Biochemist: A phenylalanine sits amid glutamates on a strand of our target, a bacterial aspartate/glutamate leucyltransferase.

The target sequence is: MHILNRDIEFVEEGRECSYFNEQVSDIRYRYLHSCSTEQYQLMLERGWRRFGKMHFVPECKACTKCISMRIDVANYKFSKSEKRVISKNKDTKLFIRPPSITMEHLNLYDKYHKFMNEKKNWPYSPIEPNEYIKSYVDAKEEYAKEFLYVRDDKLIGVALVDVLPKSISAIYCYYDHDYQDLSIGKFSVLAQIKIAKEMKIPYIYLGYWIKDHYSMGYKESYNPFEVLKNRASLDQDTIWEKYEL

The starting minibinder, 66 residues long, is: MASIDEDGRLRIRLNSEAARESEAGRREWRRLVLLLFTAIYGDDYTEDEAVRDFEFFRDHFRGRPR

The two are predicted to dock like this:
Amino acid sequence: MHILNRDIEFVEEGRECSYFNEQVSDIRYRYLHSCSTEQYQLMLERGWRRFGKMHFVPECKACTKCISMRIDVANYKFSKSEKRVISKNKDTKLFIRPPSITMEHLNLYDKYHKFMNEKKNWPYSPIEPNEYIKSYVDAKEEYAKEFLYVRDDKLIGVALVDVLPKSISAIYCYYDHDYQDLSIGKFSVLAQIKIAKEMKIPYIYLGYWIKDHYSMGYKESYNPFEVLKNRASLDQDTIWEKYEL
Amino acid sequence: MASIDEDGRLRIRLNSEAARESEAGRREWRRLVLLLFTAIYGDDYTEDEAVRDFEFFRDHFRGRPR
């Protein structure tokens, strides 16, 4: 019997937590050969994230510090510093396409991770095309997009973004550090907010936020936002609450 | 730990603590990762390729700081 077309659920238990050395991390995964817009909306609302066809959600037994958050688009107002980032990028072109792979993608991805290895001690290995495809291109649903940031006819940033009728989900962003004055990572979130306002999409899901964490706390700067209060199954209601800073 | 549920879905439980604590735990962990990747990508996957790709996925996406 050929089992390649089956959806798979697995749990990795007892991994050391990447954010708190004293904590143990449990993560539930679902590999879905396809995921409809309706199903994916339910998963996003319940704190699931994805890379390619692999979906995951934290299920740590004792720790609840990885908090799912979503930007409240209807009430979002750009700050003065955010308007400056937008202004610095007035000549940055944005193209939105289905996810793809080219040598430009691979070279930029590798440049980004090599830089992050040097400056932030991220693990590094040269990217293989098959790994990029599995992580960013394999999911072919209509909501899967890539945002291409081009300056001076050069690809300087790529964001993997899902665009659904009720959600934008920011999957990943990589960029050319030689253009760090443009703040492409931040600019990409601001561009997503502008698009969401234009399309009347109410929420942007930025993944997991860890309050007061040196590297996972920055997401609170995109306010107002809401946080998920319960670990709901797909057939249970979710509780999202406005977070008061 | 691997099982087939009542709907015929493959369910796998990977115990990373046991894998750190013993050679037998590590061998079982590796066997289950191969089973997982064979179920996803087909019989052409080797154990070493499956472990390498799972560790790449695991280390680059879930555990990476922004």
């Amino acid at each position: 019997m050929h089992i390649l077309n089956r959806d798979i659920e697995f749990v990795e238990e007892g991994r050391e937590c990447s954010y708190f050395n004293e904590q143990v991390s449990d993560i539930r995964y679902r590999y879905l050969h396809s995921c409809s817009t309706e199903q994916y909306q339910l998963m996003l609302e319940r704190g699931w994230r994805r890379f390619g066809k692999m979906h995951f959600v934290p299920e740590c037994k004792a720790c609840t510090k990885c908090i799912s958050m979503r930007i409240d688009v209807a009430n979002y107002k750009f700050s003065k510093s955010e308007k400056r980032v937008i202004s610095k990028n007035k000549d940055t072109k944005l193209f939105i396409r289905p996810p793809s792979i080219t040598m430009e993608h691979l070279n930029l991805y590798d440049k980004y991770h090599k830089f992050m290895n040097e400056k932030k001690n991220w693990p590094y290995s040269p990217i293989e095309p098959n790994e990029y495809i599995k992580s960013y291109v394999d999911a072919k649903e209509e909501y899967a997009k890539e945002f291409l940031y081009v300056r001076d006819d050069k690809l300087i940033g790529v964001a993997l973004v899902d665009v659904l009728p009720k959600s934008i989900s920011a999957i990943y962003c990589y960029y050319d550090h030689d253009y760090q004055d443009l703040s492409i990572g931040k600019f990409s979130v601001l561009a997503q907010i502008k698009i969401a306002k234009e399309m009347k999409i109410p929420y942007i899901y930025l993944g997991y936020w860890i309050k007061d964490h040196y590297s996972m706390g920055y997401k609170e700067s995109y306010n107002p936002f809401e946080v998920l209060k319960n670990r709901a199954s797909l057939d249970q209601d979710t509780i999202w609450e406005k977070y008061e800073l | 730990m691997a099982s087939i549920d009542e709907d015929g879905r493959l369910r796998i439980r990977l115990n990373s603590e046991a894998a750190r604590e013993s050679e037998a735990g590590r061998r079982e962990w590796r066997r289950l990762v191969l089973l997982l990747f064979t179920a996803i990508y087909g019989d052409d996957y080797t154990e070493d390729e499956a472990v390498r790709d799972f560790e790449f996925f695991r280390d680059h996406f879930r555990g990476r700081p922004r």

How do they meet?

Structural biologist: The binder's second strand pairs with the target strand carrying that phenylalanine, F10, and its helices cover the neighbouring surface. All structures and effects on binding here are computed by a model, not measured. Each round edits the template, meaning the best binder so far.

Biochemist: What does F61->A do in the binder's third helix?

Structural biologist: F61 only grazes target F51. The alanine version outperforms the start in silico and becomes the template. A61 rests against target F56, while the binder's own F56 gains contact with target I127. The smaller side chain may let the helix settle better.

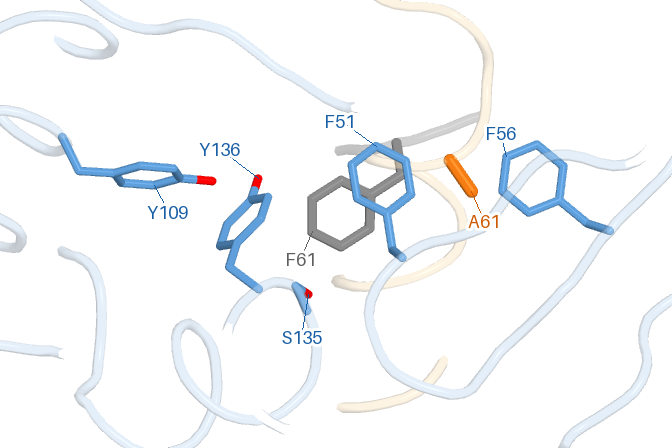
F61->A near target F51 and F56, with the old side chain gray, the new one orange and target residues blue. The close-ups each come from a single predicted structure, whose polar contacts are dashed; some don't hold up in repeat predictions, and the text doesn't count them.

Biochemist: And R13->Y, on the pairing strand?

Structural biologist: R13 forms a salt bridge with target E13. By the model, the variant is about as likely to bind, so the template stays. Tyrosine lies against E13 and hydrogen-bonds to it, which may compensate for the lost charge pair.

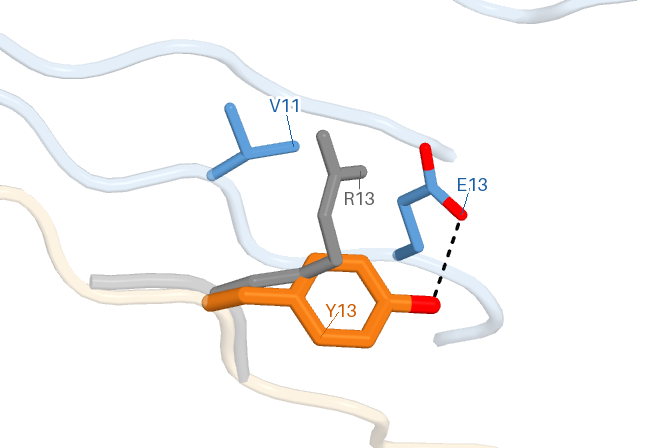
R13->Y beside target V11 and E13.

Biochemist: What about R64->K in the tail?

Structural biologist: R64 leans on target W122. The edit makes no real difference in silico and is not kept. Lysine meets the same ring, so either long, positive side chain seems to serve.

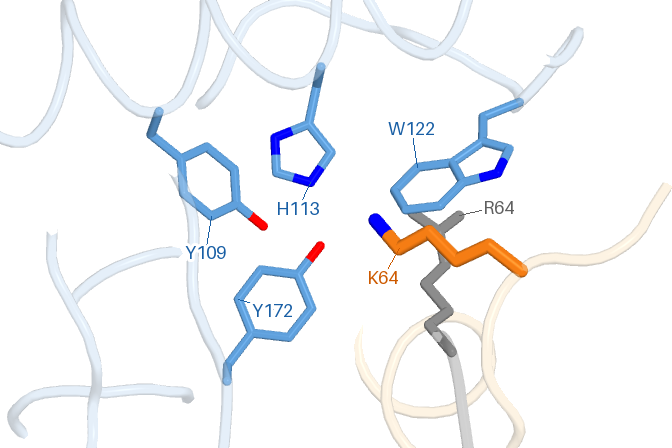
R64->K near target H113 and W122, with the old binder overlaid on the new pose.

Biochemist: How does I4->V + S16->N + R20->P + R62->K fare?

Structural biologist: Binder I4 brushes target R6, and S16 touches target E12, E13 and R15. R20 contacts target G14 and E16, while R62 meets target Y19, S25 and I27. This set is far less likely to bind, by the model, and is dropped. N16 and K62 keep the old partners, but V4 and P20 have no stable contact, and binder I12 and L14 lose target F10. Proline may distort the first helix, though no edit is isolated.

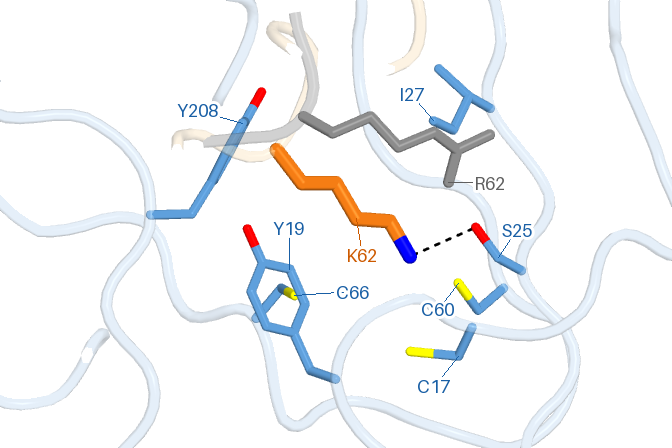
R62->K near target Y19, S25 and I27.

Biochemist: And R11->K + S16->R + R58->T + R66->W?

Structural biologist: Binder R11 pairs with target E9, S16 and R58 both engage target E12 and R15, and R66 skims target Y218. The result is level with the template in silico, so nothing carries forward. K11 keeps the E9 salt bridge, T58 hydrogen-bonds to R15, and W66 hardly reaches the target. R16 forms a salt bridge with E12, perhaps replacing the one R58 supplied.

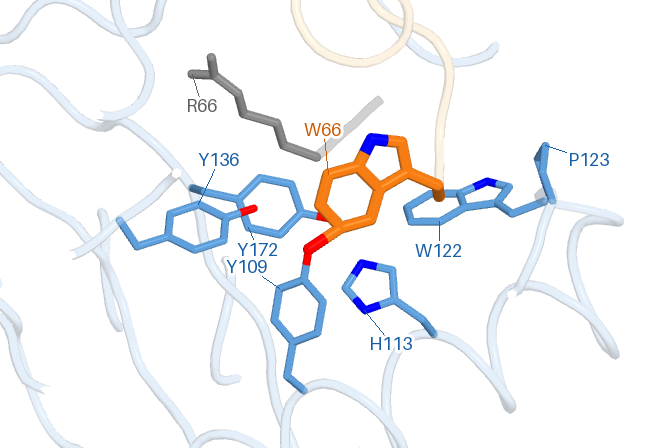
R66->W near target W122 and Y172, with the old binder overlaid on the new pose.

Biochemist: What happens with I12->A, in the middle of the pairing strand?

Structural biologist: I12 presses on target F10 and makes backbone hydrogen bonds with target E9 and V11. Alanine outperforms it in silico by a wide margin and joins the template. The backbone bonds persist without that F10 contact, while binder R9 gains a salt bridge to target E9 and binder F37 reaches target M54. Removing bulk may let the whole binder seat better, although the contacts alone hardly explain so large a gain.

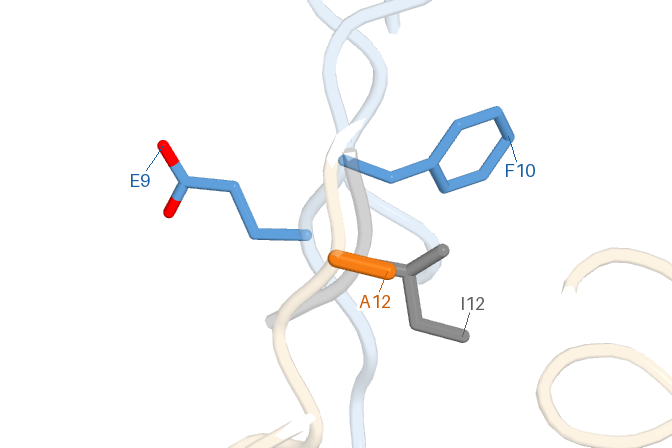
I12->A beside target E9 and F10.

Biochemist: What comes of I4->W + R9->W + R20->E + F56->N?

Structural biologist: Binder I4 touches target M1 and R6, R9 meets target D7 and E9, and R20 bonds to the backbone of target G14. Binder F56 lies against target I127, E131 and S135. The combination underperforms in silico and is set aside. W4 keeps R6, W9 spreads over the target strands without the salt bridge, E20 loses contact, and N56 gives up I127 while hydrogen-bonding to S135. Any of these could contribute.

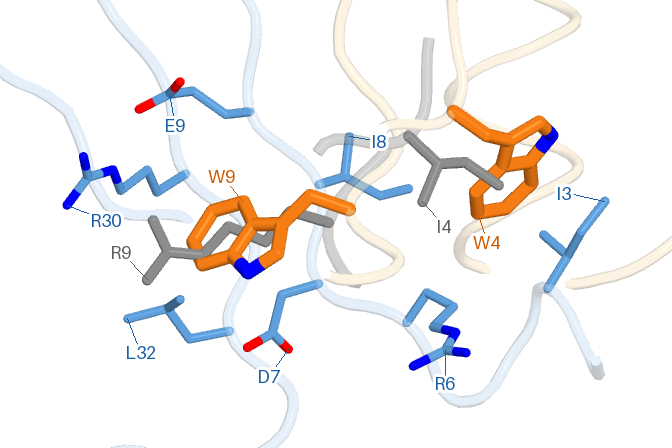
R9->W + I4->W near target R6, D7, E9, R30 and L32.

Biochemist: And I40->A in the second helix?

Structural biologist: I40 sits against target I8 and Y31. The model finds binding about equally likely, and the template keeps isoleucine. A40 retains only Y31, but binder Y41 also reaches that ring and binder D43 meets target L4, possibly offsetting the loss.

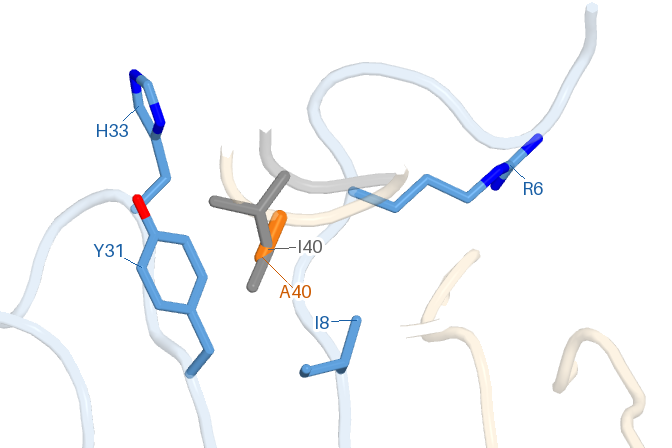
I40->A near target I8 and Y31.

Biochemist: What does R66->Y do at the binder's end?

Structural biologist: In this template, R66 hydrogen-bonds with target Y109 and S125 and forms a salt bridge with target E131. With tyrosine the design is less likely to bind, by the model, so arginine stays. Y66 lies elsewhere, against target F51, A170, I171 and Y172, and binder F37 loses target M54. The new packing apparently does not repay the rearrangement.

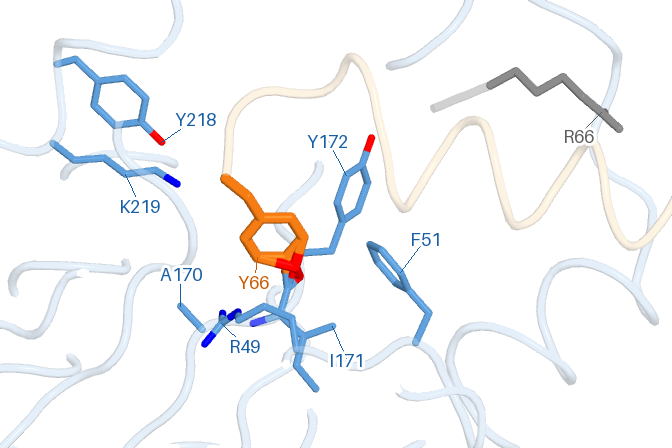
R66->Y near target F51, A170, I171 and Y172, with the old binder overlaid on the new pose.

Biochemist: How about F37->V in the second helix?

Structural biologist: F37 rests on target M54. Valine underperforms badly in silico and is not adopted. It makes no lasting target contact, probably because it is too short to reach the methionine. Its branched shape also suits a helix less well.

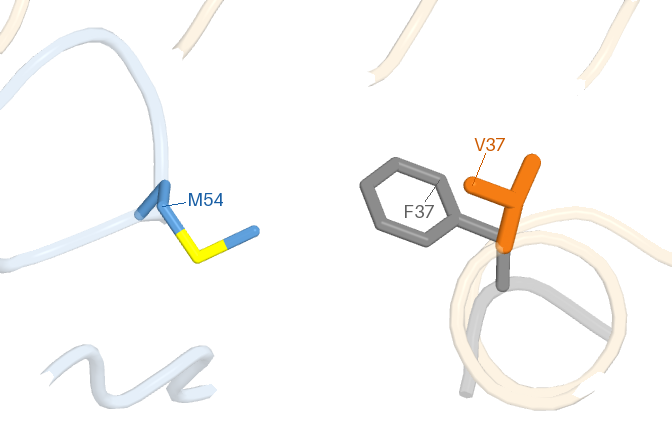
F37->V beside target M54.

Biochemist: And R62->S?

Structural biologist: R62 forms a salt bridge with target E12, touches target R15, S25 and I27, and bonds through its backbone to target S18 and Y19. Performance in silico is essentially unchanged, and the template stands. Serine keeps those backbone bonds and hydrogen-bonds to R15 instead of placing a positive charge beside it, which may balance the lost contacts.

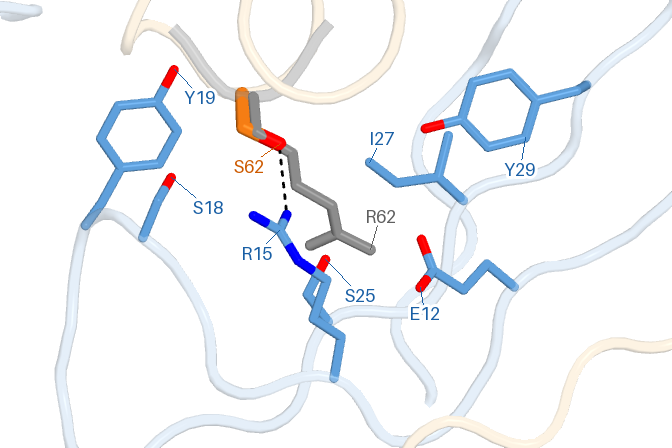
R62->S near target E12, R15, S18 and Y19.

Biochemist: What about S16->D in the first helix?

Structural biologist: S16 hydrogen-bonds to target E12, touches target R15 and pairs its backbone with target E13. This round is a tie in silico, so the edit is left out. Aspartate gains a salt bridge with R15 but sits near the negative E12, and attraction and repulsion plausibly cancel.

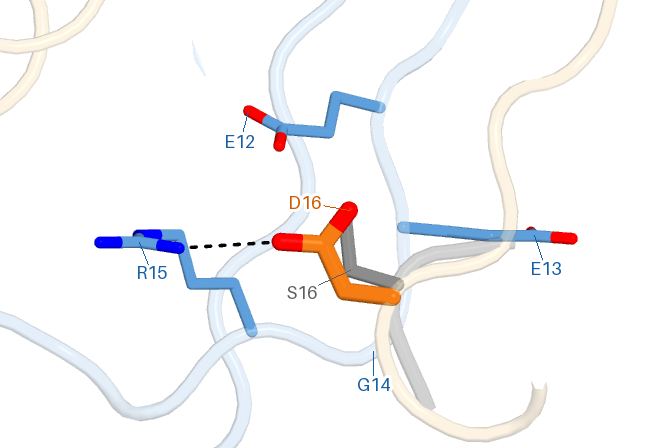
S16->D beside target E12, E13 and R15.

Biochemist: How does S16->A + I40->A + D43->P + H60->L compare?

Structural biologist: Binder S16 and I40 have the partners already described, and D43, in a loop, has no consistent one. H60 lies against target F51 and hydrogen-bonds to target Y109 and Y136. This design is more likely to bind, by the model, and all four edits enter the template. On the target, A16 keeps the E13 backbone bond, A40 touches Y31, P43 meets L4, and L60 stays on F51. Proline may steady the loop and leucine may suit the aromatic surroundings, but no single edit can take the credit.

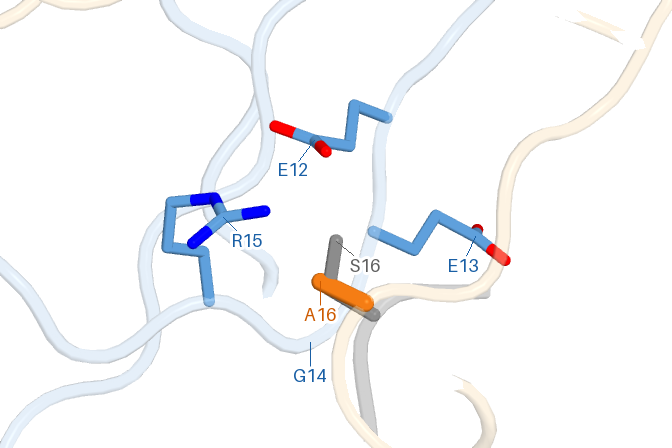
S16->A beside target E12, E13 and R15.

Biochemist: And Y41->F + R58->Q + L60->E + G63->V?

Structural biologist: Binder Y41 contacts target Y31 and K134, R58 target R15, and L60 target F51, while the G63 backbone bonds to target Y19. The variant underperforms severely in silico and is discarded. The model cannot place it reliably on the target, so there are no new contacts to interpret, and this round cannot separate the causes.

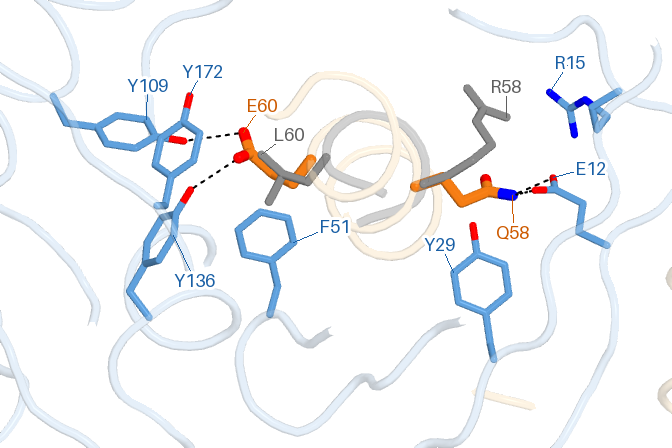
L60->E + R58->Q with target E12, R15, F51 and Y109.

Biochemist: What of E17->A + A39->L + R58->N + R62->L?

Structural biologist: Binder E17 grazes target E13 and G14, and A39 touches target I3 and pairs its backbone with target N5. Both arginines lie against target R15. By the model, binding is less likely, so the template holds. A17 meets G14, N58 hydrogen-bonds to target E12, R15 and Y29, and L62 rests on target R15 and I27. However, binder positions 10, 35 and 39 all lose I3, which may outweigh those additions.

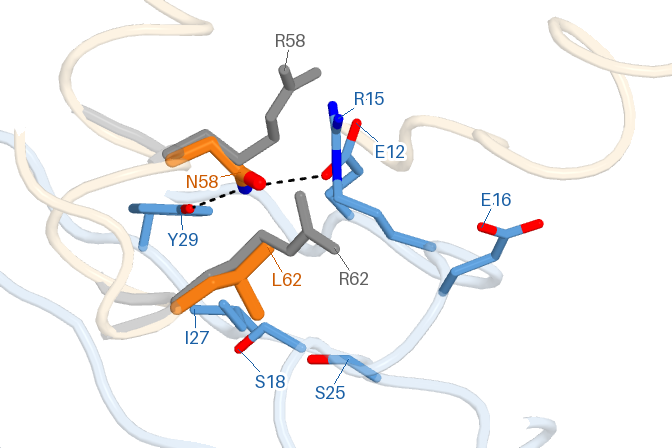
R62->L + R58->N near target E12, R15, I27 and Y29.

Biochemist: What does A39->L do alone?

Structural biologist: A39 sits by target I3 and N5, as before. Leucine underperforms in silico, and alanine remains. L39 still touches I3 and adds a backbone bond to target R6, but binder I4 loses R6 and binder L10 loses I3. Those losses also occur in the previous round, suggesting that the extra bulk displaces the target's N-terminal segment.

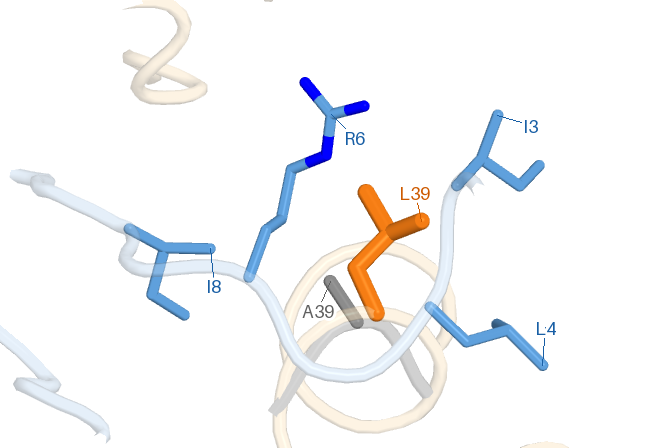
A39->L near target I3, L4 and R6.

Biochemist: And L60->E alone?

Structural biologist: L60 lies against target F51. Glutamate makes the design much less likely to bind, by the model, and is not kept. E60 still meets F51 and hydrogen-bonds to target Y109, but binder L35 and T38 lose target I3, and binder F37 loses target M54. Histidine is tolerated here in earlier templates, so the likely cost is burying a negative charge among aromatic rings. This edit could by itself account for the poor showing of the four-edit set containing it.

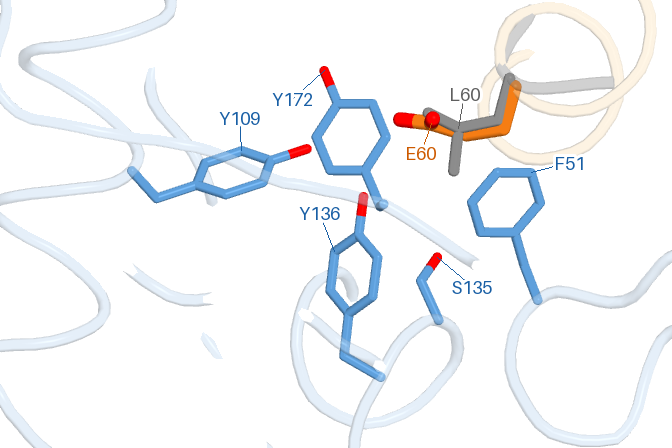
L60->E near target F51, Y109 and Y136.

Biochemist: Which design ranks highest overall?

Structural biologist: The template carrying I12->A + S16->A + I40->A + D43->P + H60->L + F61->A. It far outperforms the start in silico, and its interface is predicted with confidence.

Its sequence is: MASIDEDGRLRARLNAEAARESEAGRREWRRLVLLLFTAAYGPDYTEDEAVRDFEFFRDLARGRPR

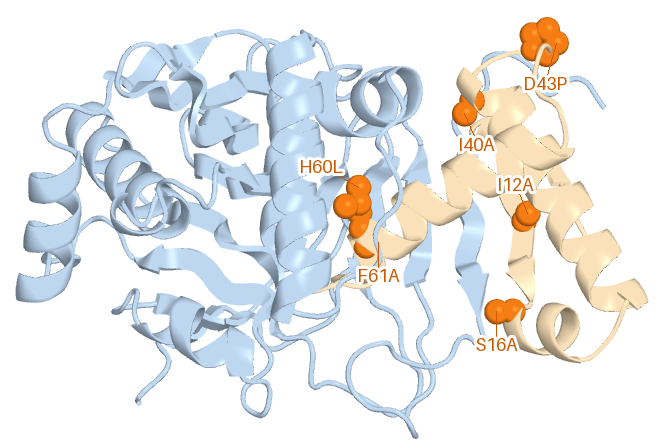
The final complex, with the target pale blue, the binder pale orange and side chains that differ from the start as orange spheres.

Biochemist: So what does this target want from a binder?

Structural biologist: The predictions favor a binder strand, from L10 to L14, that pairs its backbone with the target from D7 to E13. Hydrophobic side chains surround it: binder L14, L36 and F54 cover target F10, and binder F57 meets target F51 and M54, though none of these is varied here.

Single edits favor a small alanine at binder positions 12, 39 and 61, the long aromatic reach of phenylalanine at 37, and uncharged leucine over glutamate at 60. Binder positions 13, 16, 62 and 64 are more forgiving, accepting substitutes that preserve backbone bonds or a main partner.

The things to avoid, by the model, are extra bulk at those three alanines, a short side chain at 37, negative charge at 60 and tyrosine at 66. Replacing binder R20 is also suspect, although that evidence comes only from combined edits.